Refining a minibinder against a Burkholderiales transcriptional regulator

The binder covers a surface of helices and connecting loops on a transcriptional regulator from Burkholderiales, where hydrophobic side chains lie among polar and charged ones. All structures here are computed, and every judgment about binding rests on calculation rather than experiment.

The target, possibly one domain of the full protein: MQAPANGPSSGGLPDLYAEPGHLIRRAHQTAVAVFYEVQGRQVTPVQYAILRALFEHPGIDQVTLAGLVDLDTSTAADIAVRLEQKGWIVRERLPRRQRSLFLTEDGRGVLLAMLQRADAMSRQLLQPLEADEQAELMRLLRKFLRWPSQTEAALRDNP

The starting binder, 63 residues long: SEEMIAQVNTIRDQMNFEVGLPVRWYLKEGKGDEKKLKQAKDIVSDIIYEKVLQMKAVIKKFQ

Structure prediction before any mutation:
Amino acid sequence: MQAPANGPSSGGLPDLYAEPGHLIRRAHQTAVAVFYEVQGRQVTPVQYAILRALFEHPGIDQVTLAGLVDLDTSTAADIAVRLEQKGWIVRERLPRRQRSLFLTEDGRGVLLAMLQRADAMSRQLLQPLEADEQAELMRLLRKFLRWPSQTEAALRDNP
Amino acid sequence: SEEMIAQVNTIRDQMNFEVGLPVRWYLKEGKGDEKKLKQAKDIVSDIIYEKVLQMKAVIKKFQ
């Protein structure tokens, strides 16, 4: 039986593997490594997320894009400038002075090639888990992250 | 503040890990190949750029 209040406080330091933040950090490192192994070294994971968002939601503005990819607005805008310099996206002005973001033909081609490998990427990342465990992990991750985000939910409700 | 420094150091650690991937790939599989060297340099540049932007966003949040 454990000693009550005023008893000695003992025990070692908490196990690092019992800390969710540490596990998440290691899972992130694994996901990044798998991404580059499967997708190659042309596109970063963040650039991929942006290209994917514009593939699924052509014409969104920079604020909406930032919400979809979980970046602050200025960071998303600066990365979009680099993607425009690469020739993969374009920003077009609409009558209301908001700039709309679209994939170019080249950007769509880059993304479509990556989408052909997306299932292999997911399979390699989740390979240590049984199929029912993979489904449960995805469910719990979406719950933990409160997915879909407010931005993603708004786009789904009003396409 | 110490919270700001901790967040910036976390991003730095992520940057070091991520740039190591294309560098090790080039040294292991691309050594002597000018196309692969350029590819590794370009992706490293993109990674560093993105992480610097994230560090700046953290610093701005604490201003």
């Amino acid at each position: 039986m454990q000693a009550p209040a005023n008893g000695p406080s003992s025990g070692g330091l908490p196990d690092l593997y019992a800390e969710p933040g540490h596990l998440i950090r290691r899972a992130h490192q694994t996901a990044v490594a798998v991404f580059y192994e499967v997708q190659g070294r042309q596109v970063t994971p963040v650039q991929y997320a942006i290209l994917r968002a514009l593939f699924e939601h052509p014409g969104i503005d920079q604020v909406t894009l930032a919400g979809l990819v979980d970046l602050d607005t200025s960071t998303a805008a600066d990365i979009a400038v680099r993607l425009e310099q690469k020739g993969w996206i374009v920003r077009e002005r609409l009558p209301r002075r908001q700039r709309s973001l679209f994939l170019t033909e080249d950007g769509r081609g880059v993304l479509l090639a990556m989408l052909q490998r997306a299932d292999a990427m997911s399979r390699q990342l989740l390979q240590p888990l049984e199929a029912d465990e993979q489904a449960e992990l995805m469910r719990l991750l979406r719950k933990f992250l409160r997915w879909p985000s407010q931005t993603e939910a708004a786009l789904r409700d009003n396409p | 503040s110490e919270e700001m420094i901790a967040q910036v150091n976390t991003i730095r650690d992520q940057m070091n890990f991520e740039v190591g991937l294309p560098v090790r790939w080039y040294l292991k599989e691309g050594k002597g190949d000018e196309k692969k060297l350029k590819q590794a340099k370009d992706i490293v540049s993109d990674i560093i750029y993105e992480k610097v932007l994230q560090m700046k966003a953290v610093i701005k949040k604490f201003q």

The binder's first helix lies against target Q29, V32, A33 and Y36. Its second helix crosses the target loop from R41 to T44 and reaches target D78, I79, R82 and K86. Each candidate is made from, and compared with, the working design, meaning the best one so far.

The first candidate combines I43V and I47L in the second helix. Binder I43 rests on target Y36 and the R41 to T44 loop, while binder I47 only grazes target Y36 and T44. The candidate ranks far lower and has no reliable binding arrangement. Shortening the well-packed isoleucine is a plausible cause, but the two replacements cannot be separated.

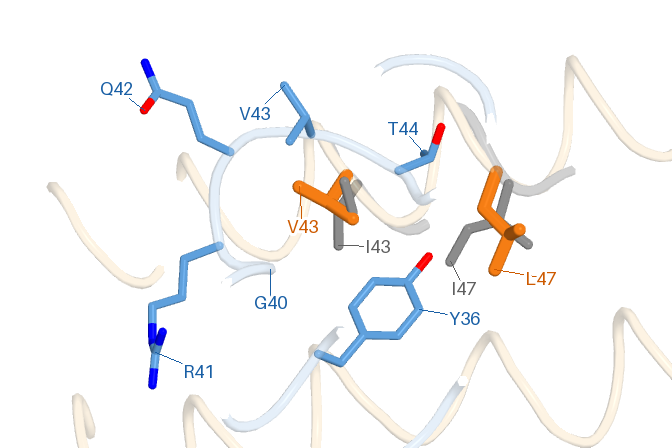
I43V and I47L beside target Y36 and G40 to T44, with old side chains gray, new ones orange and target residues blue. Only one of the repeated predictions is pictured each time, with dashes for its possible hydrogen bonds; the discussion ignores those that don't recur across predictions.

I43Q changes only the isoleucine that sits on target Y36 and the loop. The result is a much poorer predicted binder. Glutamine keeps just target Y36 and R41, and binder E18 loses its hold on Y36. A polar amide seems a poor substitute for a branched hydrocarbon here.

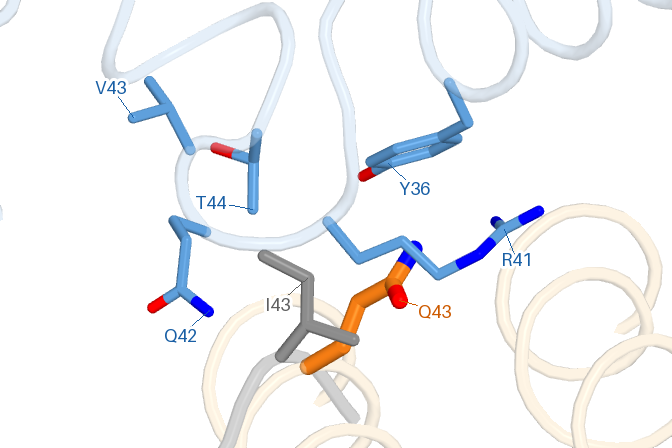
I43Q with target Y36 and R41 to T44.

D46P and Y49F come together in the second helix. Binder D46 hydrogen-bonds to target Q47 and forms salt bridges with R82 and K86. Binder Y49 leans on target D78 and R82 and hydrogen-bonds to the D78 backbone. The pair underperforms badly in silico, yielding no trustworthy complex. Proline removes the charge and may distort the helix, though its share of the damage is not isolated.

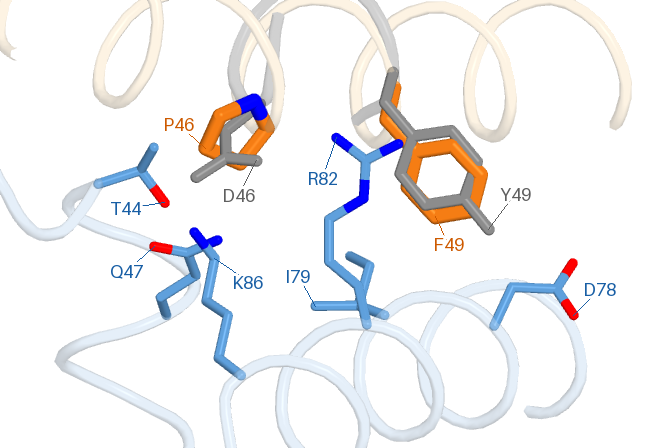
D46P and Y49F laid onto the earlier pose, near target Q47, D78, R82 and K86.

The next candidate carries F17L and A57K. Binder F17, in the first helix, covers target Q29 and V32, and binder A57, in the second, brushes target D72 and T75. It ranks lower. Lysine gains a salt bridge to D72, but leucine reaches only Q29, so lost aromatic packing may outweigh the new charge pair.

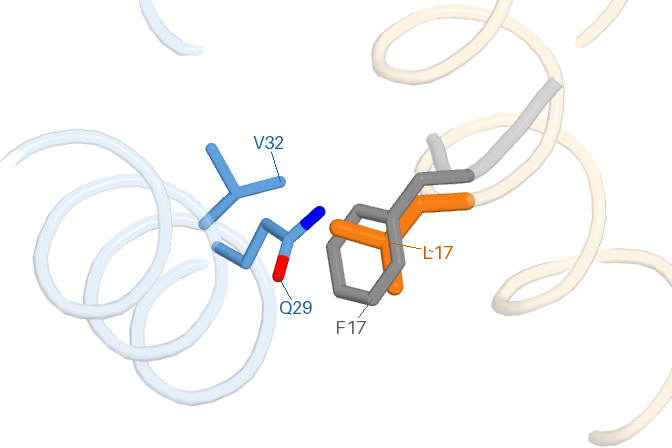
F17L with target Q29 and V32.

K41L replaces a second-helix lysine that has no steady contact with the target. This is a better predicted binder and becomes the working design. Leucine makes no steady contact either, and binder E18 even lets go of target Y36, so the contacts do not explain the gain.

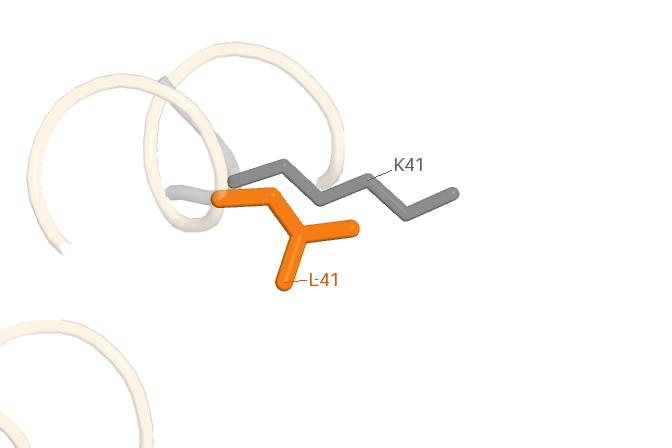
K41L, with no target residue near enough to draw.

L53T alters a second-helix leucine lying against target T75 and D78. The replacement is predicted to be harmful. Threonine touches the same residues, but being smaller and more polar it may cover them less well, and it is generally less suited to a helix.

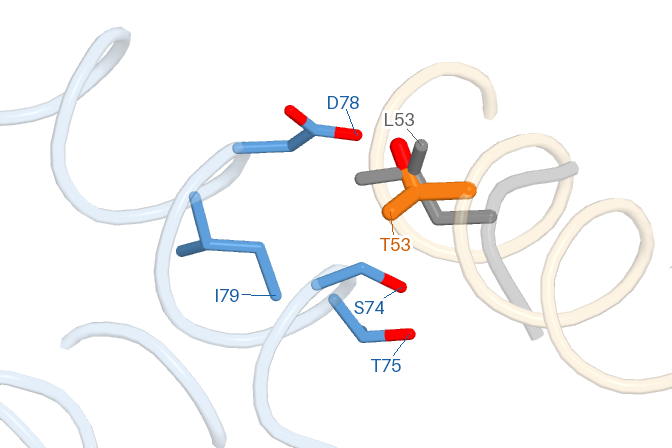
L53T with target S74, T75, D78 and I79.

P22Q replaces a first-helix proline that scarcely reaches target R41. It outperforms the working design by a wide margin in silico and is carried forward. Glutamine lies against target Y36 and hydrogen-bonds to R41, while binder E18 regains Y36 and binder F17 regains target V32. Both the new contacts and a more regular helix, freed of proline, probably contribute.

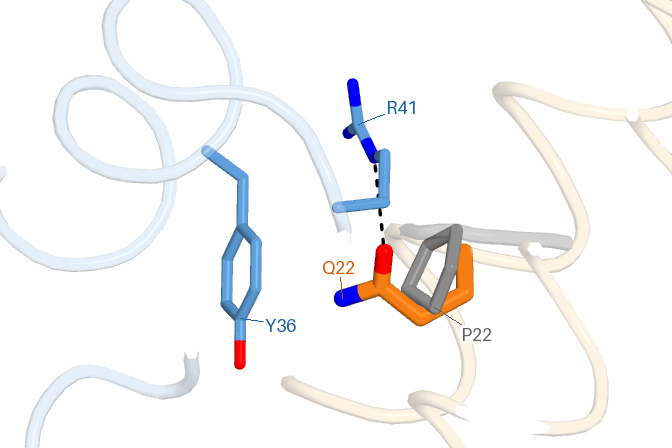
P22Q with target Y36 and R41.

F17L now appears with E50K. Binder F17 covers target Q29 and V32, while binder E50, in the second helix, hydrogen-bonds to target T44 and lies against T44, V46 and I79. The candidate ranks far lower, with no dependable placement on the target. Reversing the charge near a basic patch may be costly, but F17L could share the blame.

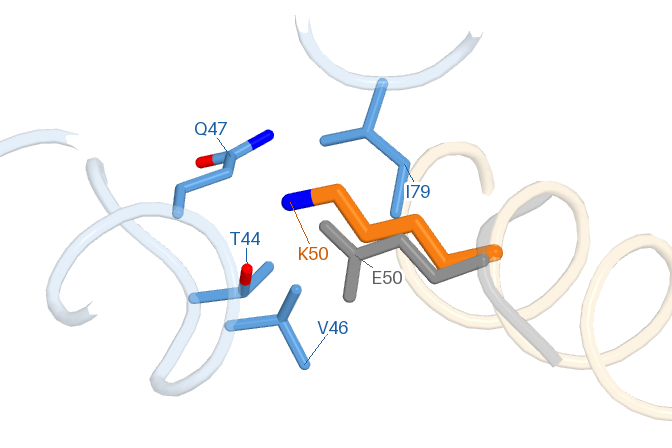
E50K laid onto the earlier pose, near target T44, V46, Q47 and I79.

I43Y puts an aromatic ring where the binder's isoleucine meets target Y36 and the loop. It is predicted to be very harmful. Tyrosine keeps those partners and adds a hydrogen bond to the backbone of target V43, yet binder F17 and L21 both lose target V32. The larger ring may push the first helix out of position.

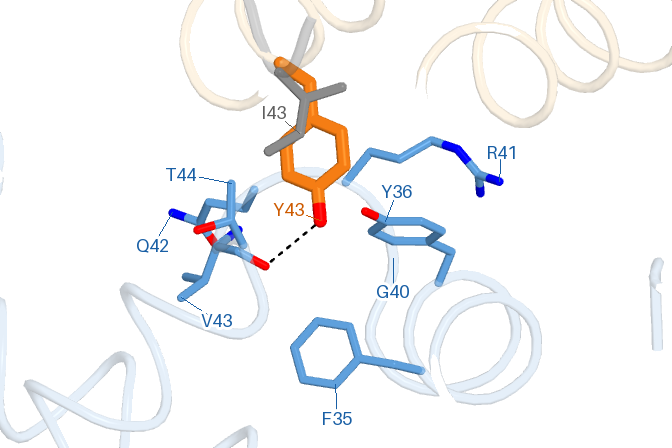
I43Y with target F35, Y36 and G40 to T44.

I47V trims a binder side chain in faint contact with target Y36 and T44. It ranks about the same and is not kept. Valine skims the same residues, suggesting that the missing methyl group matters little.

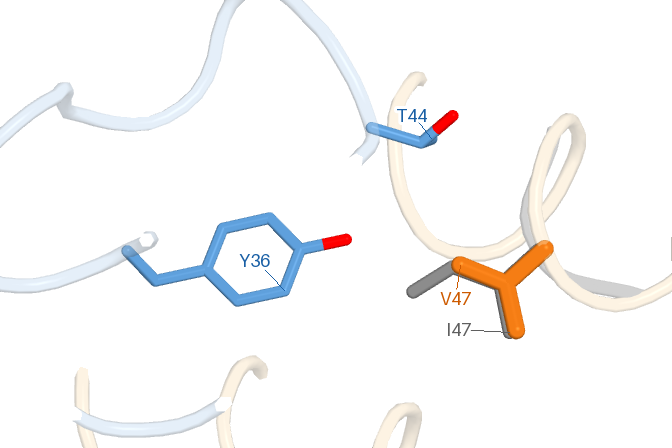
I47V with target Y36 and T44.

Q22I is paired with Y49F. Binder Q22 touches target Y36 and hydrogen-bonds to R41, and binder Y49 now simply rests on target D78 and R82. Together they are predicted to be harmless, and the working design stays as it is. Isoleucine contacts Y36 and R41 without the hydrogen bond, and phenylalanine adds target I79, while contacts with target V32, D72 and T75 drop away elsewhere. Gains and losses may cancel.

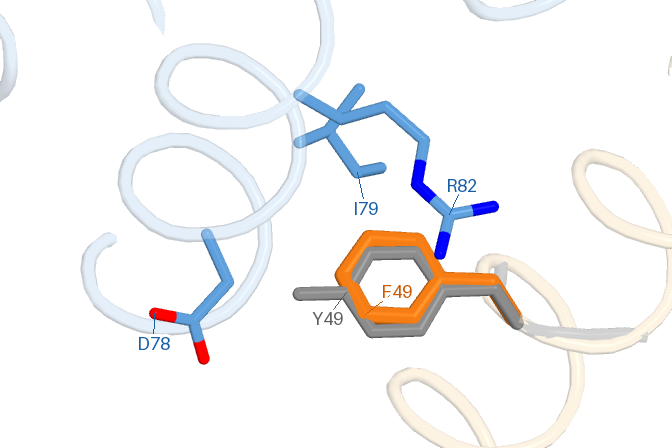
Y49F with target D78, I79 and R82.

D46W replaces the binder aspartate that engages target Q47, R82 and K86. It is a poorer predicted binder. Tryptophan lies against Q47 and R82 but makes neither the hydrogen bond nor the salt bridges, and bulk apparently cannot compensate.

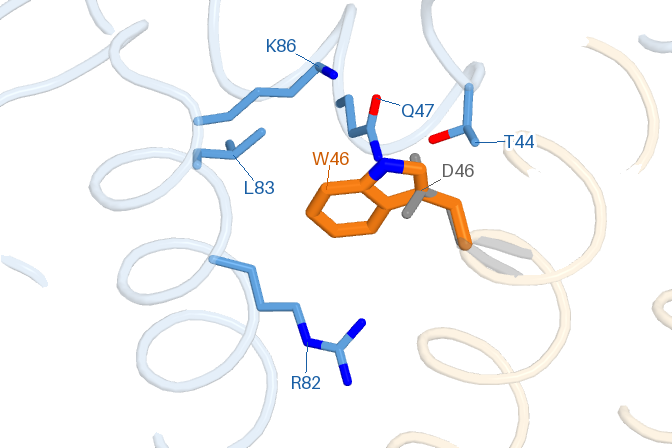
D46W with target Q47, R82 and K86.

Y49F is next combined with Q54M. Binder Y49 rests on target D78 and R82, and binder Q54, further along the second helix, only skirts target V46, L71 and T75. This candidate ranks higher and becomes the working design. Phenylalanine again adds target I79, and methionine settles against V46 and L71. Broader hydrophobic contact is the likely reason, although neither replacement is tested alone.

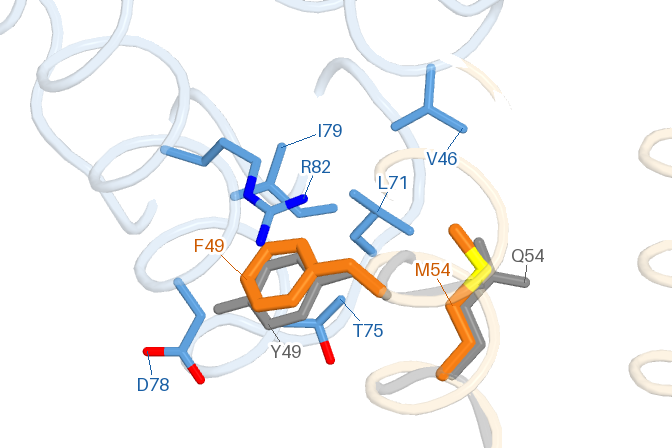
Y49F and Q54M with target V46, L71, T75, D78, I79 and R82.

I47H and M54L follow. Binder I47 grazes target Y36 and T44, and binder M54 sits against target V46 and L71. The pair underperforms heavily in silico. Histidine hardly meets T44, and leucine loses V46 and only brushes target L71 and T75. Leucine may lack methionine's reach, or the polar ring may disturb its neighbours, since binder Q22, E50 and A57 also lose contacts.

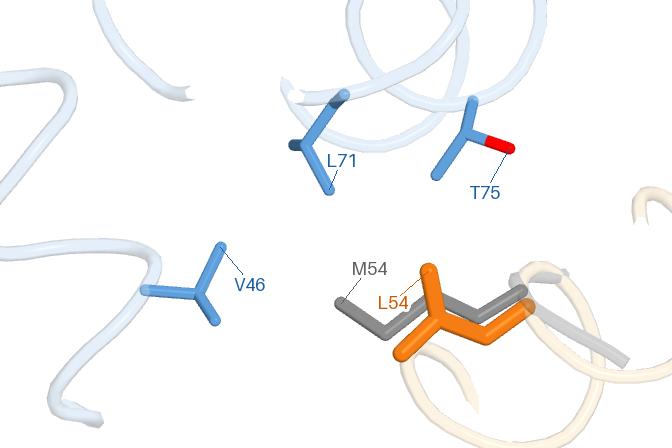
M54L with target V46, L71 and T75.

Q22E puts a negative charge where the binder's glutamine touches target Y36 and hydrogen-bonds to R41. It ranks lower. Glutamate keeps Y36 and forms a salt bridge with R41, but binder Q14 loses target H28 and binder M54 loses target V46. The bridge may not repay the cost of stripping water from the charge.

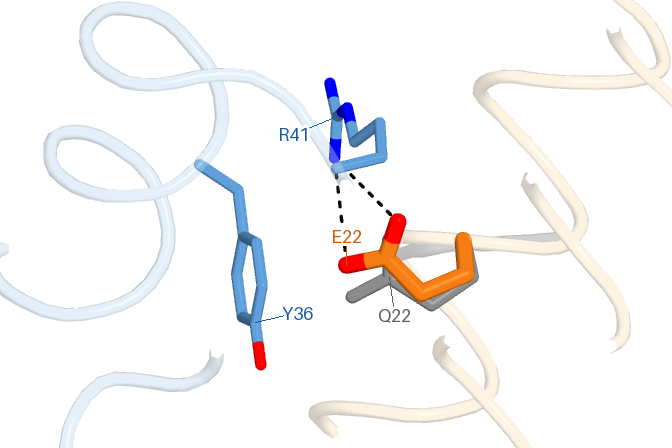
Q22E with target Y36 and R41.

D46R reverses the binder charge facing target Q47, R82 and K86. It is a far poorer predicted binder. Arginine hydrogen-bonds to target Q47 and the Q42 backbone, but the salt bridges vanish and its positive charge sits near K86. Repulsion would explain why the penalty is larger than with neutral tryptophan.

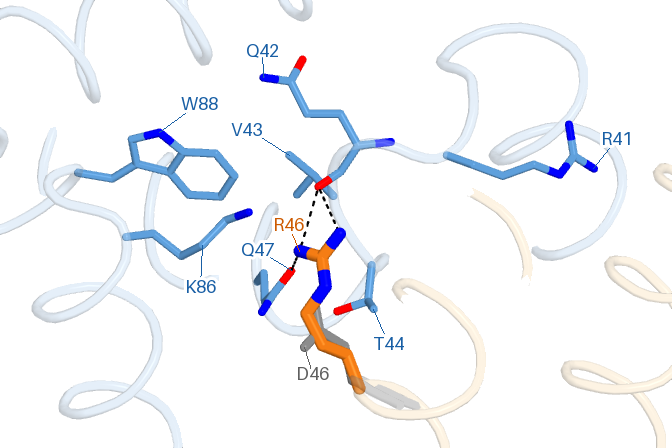
D46R with target R41 to T44, Q47 and K86.

The best design overall carries P22Q, K41L, Y49F and Q54M, ranks far higher than the start, and has a confidently predicted interface: SEEMIAQVNTIRDQMNFEVGLQVRWYLKEGKGDEKKLKQALDIVSDIIFEKVLMMKAVIKKFQ

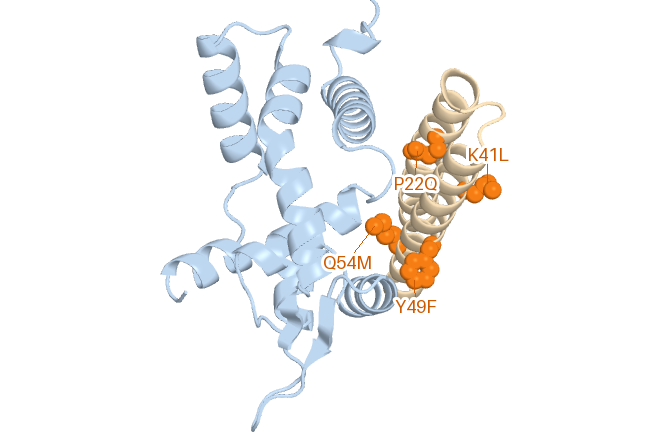
The final complex, with the target pale blue, the binder pale orange and side chains that differ from the start as orange spheres.

The predictions favor a binder with isoleucine at position 43, fitted to target Y36 and the neighbouring loop, and aspartate at 46, facing target R82 and K86. Along the binder's second helix they favor hydrophobic L53 and, as a pair, F49 and M54. Binder position 22 does best with a neutral side chain that reaches target Y36 and R41. Binder F17 and E50 look worth keeping, though the evidence comes only from paired replacements, and binder L41 is favored for reasons the contacts leave open.

The changes to avoid in the binder are glutamine or tyrosine at 43, removal or reversal of the charge at 46, proline or glutamate at 22, and threonine at 53. An added hydrogen bond or salt bridge is no guarantee of better predicted binding, particularly when packing is lost elsewhere.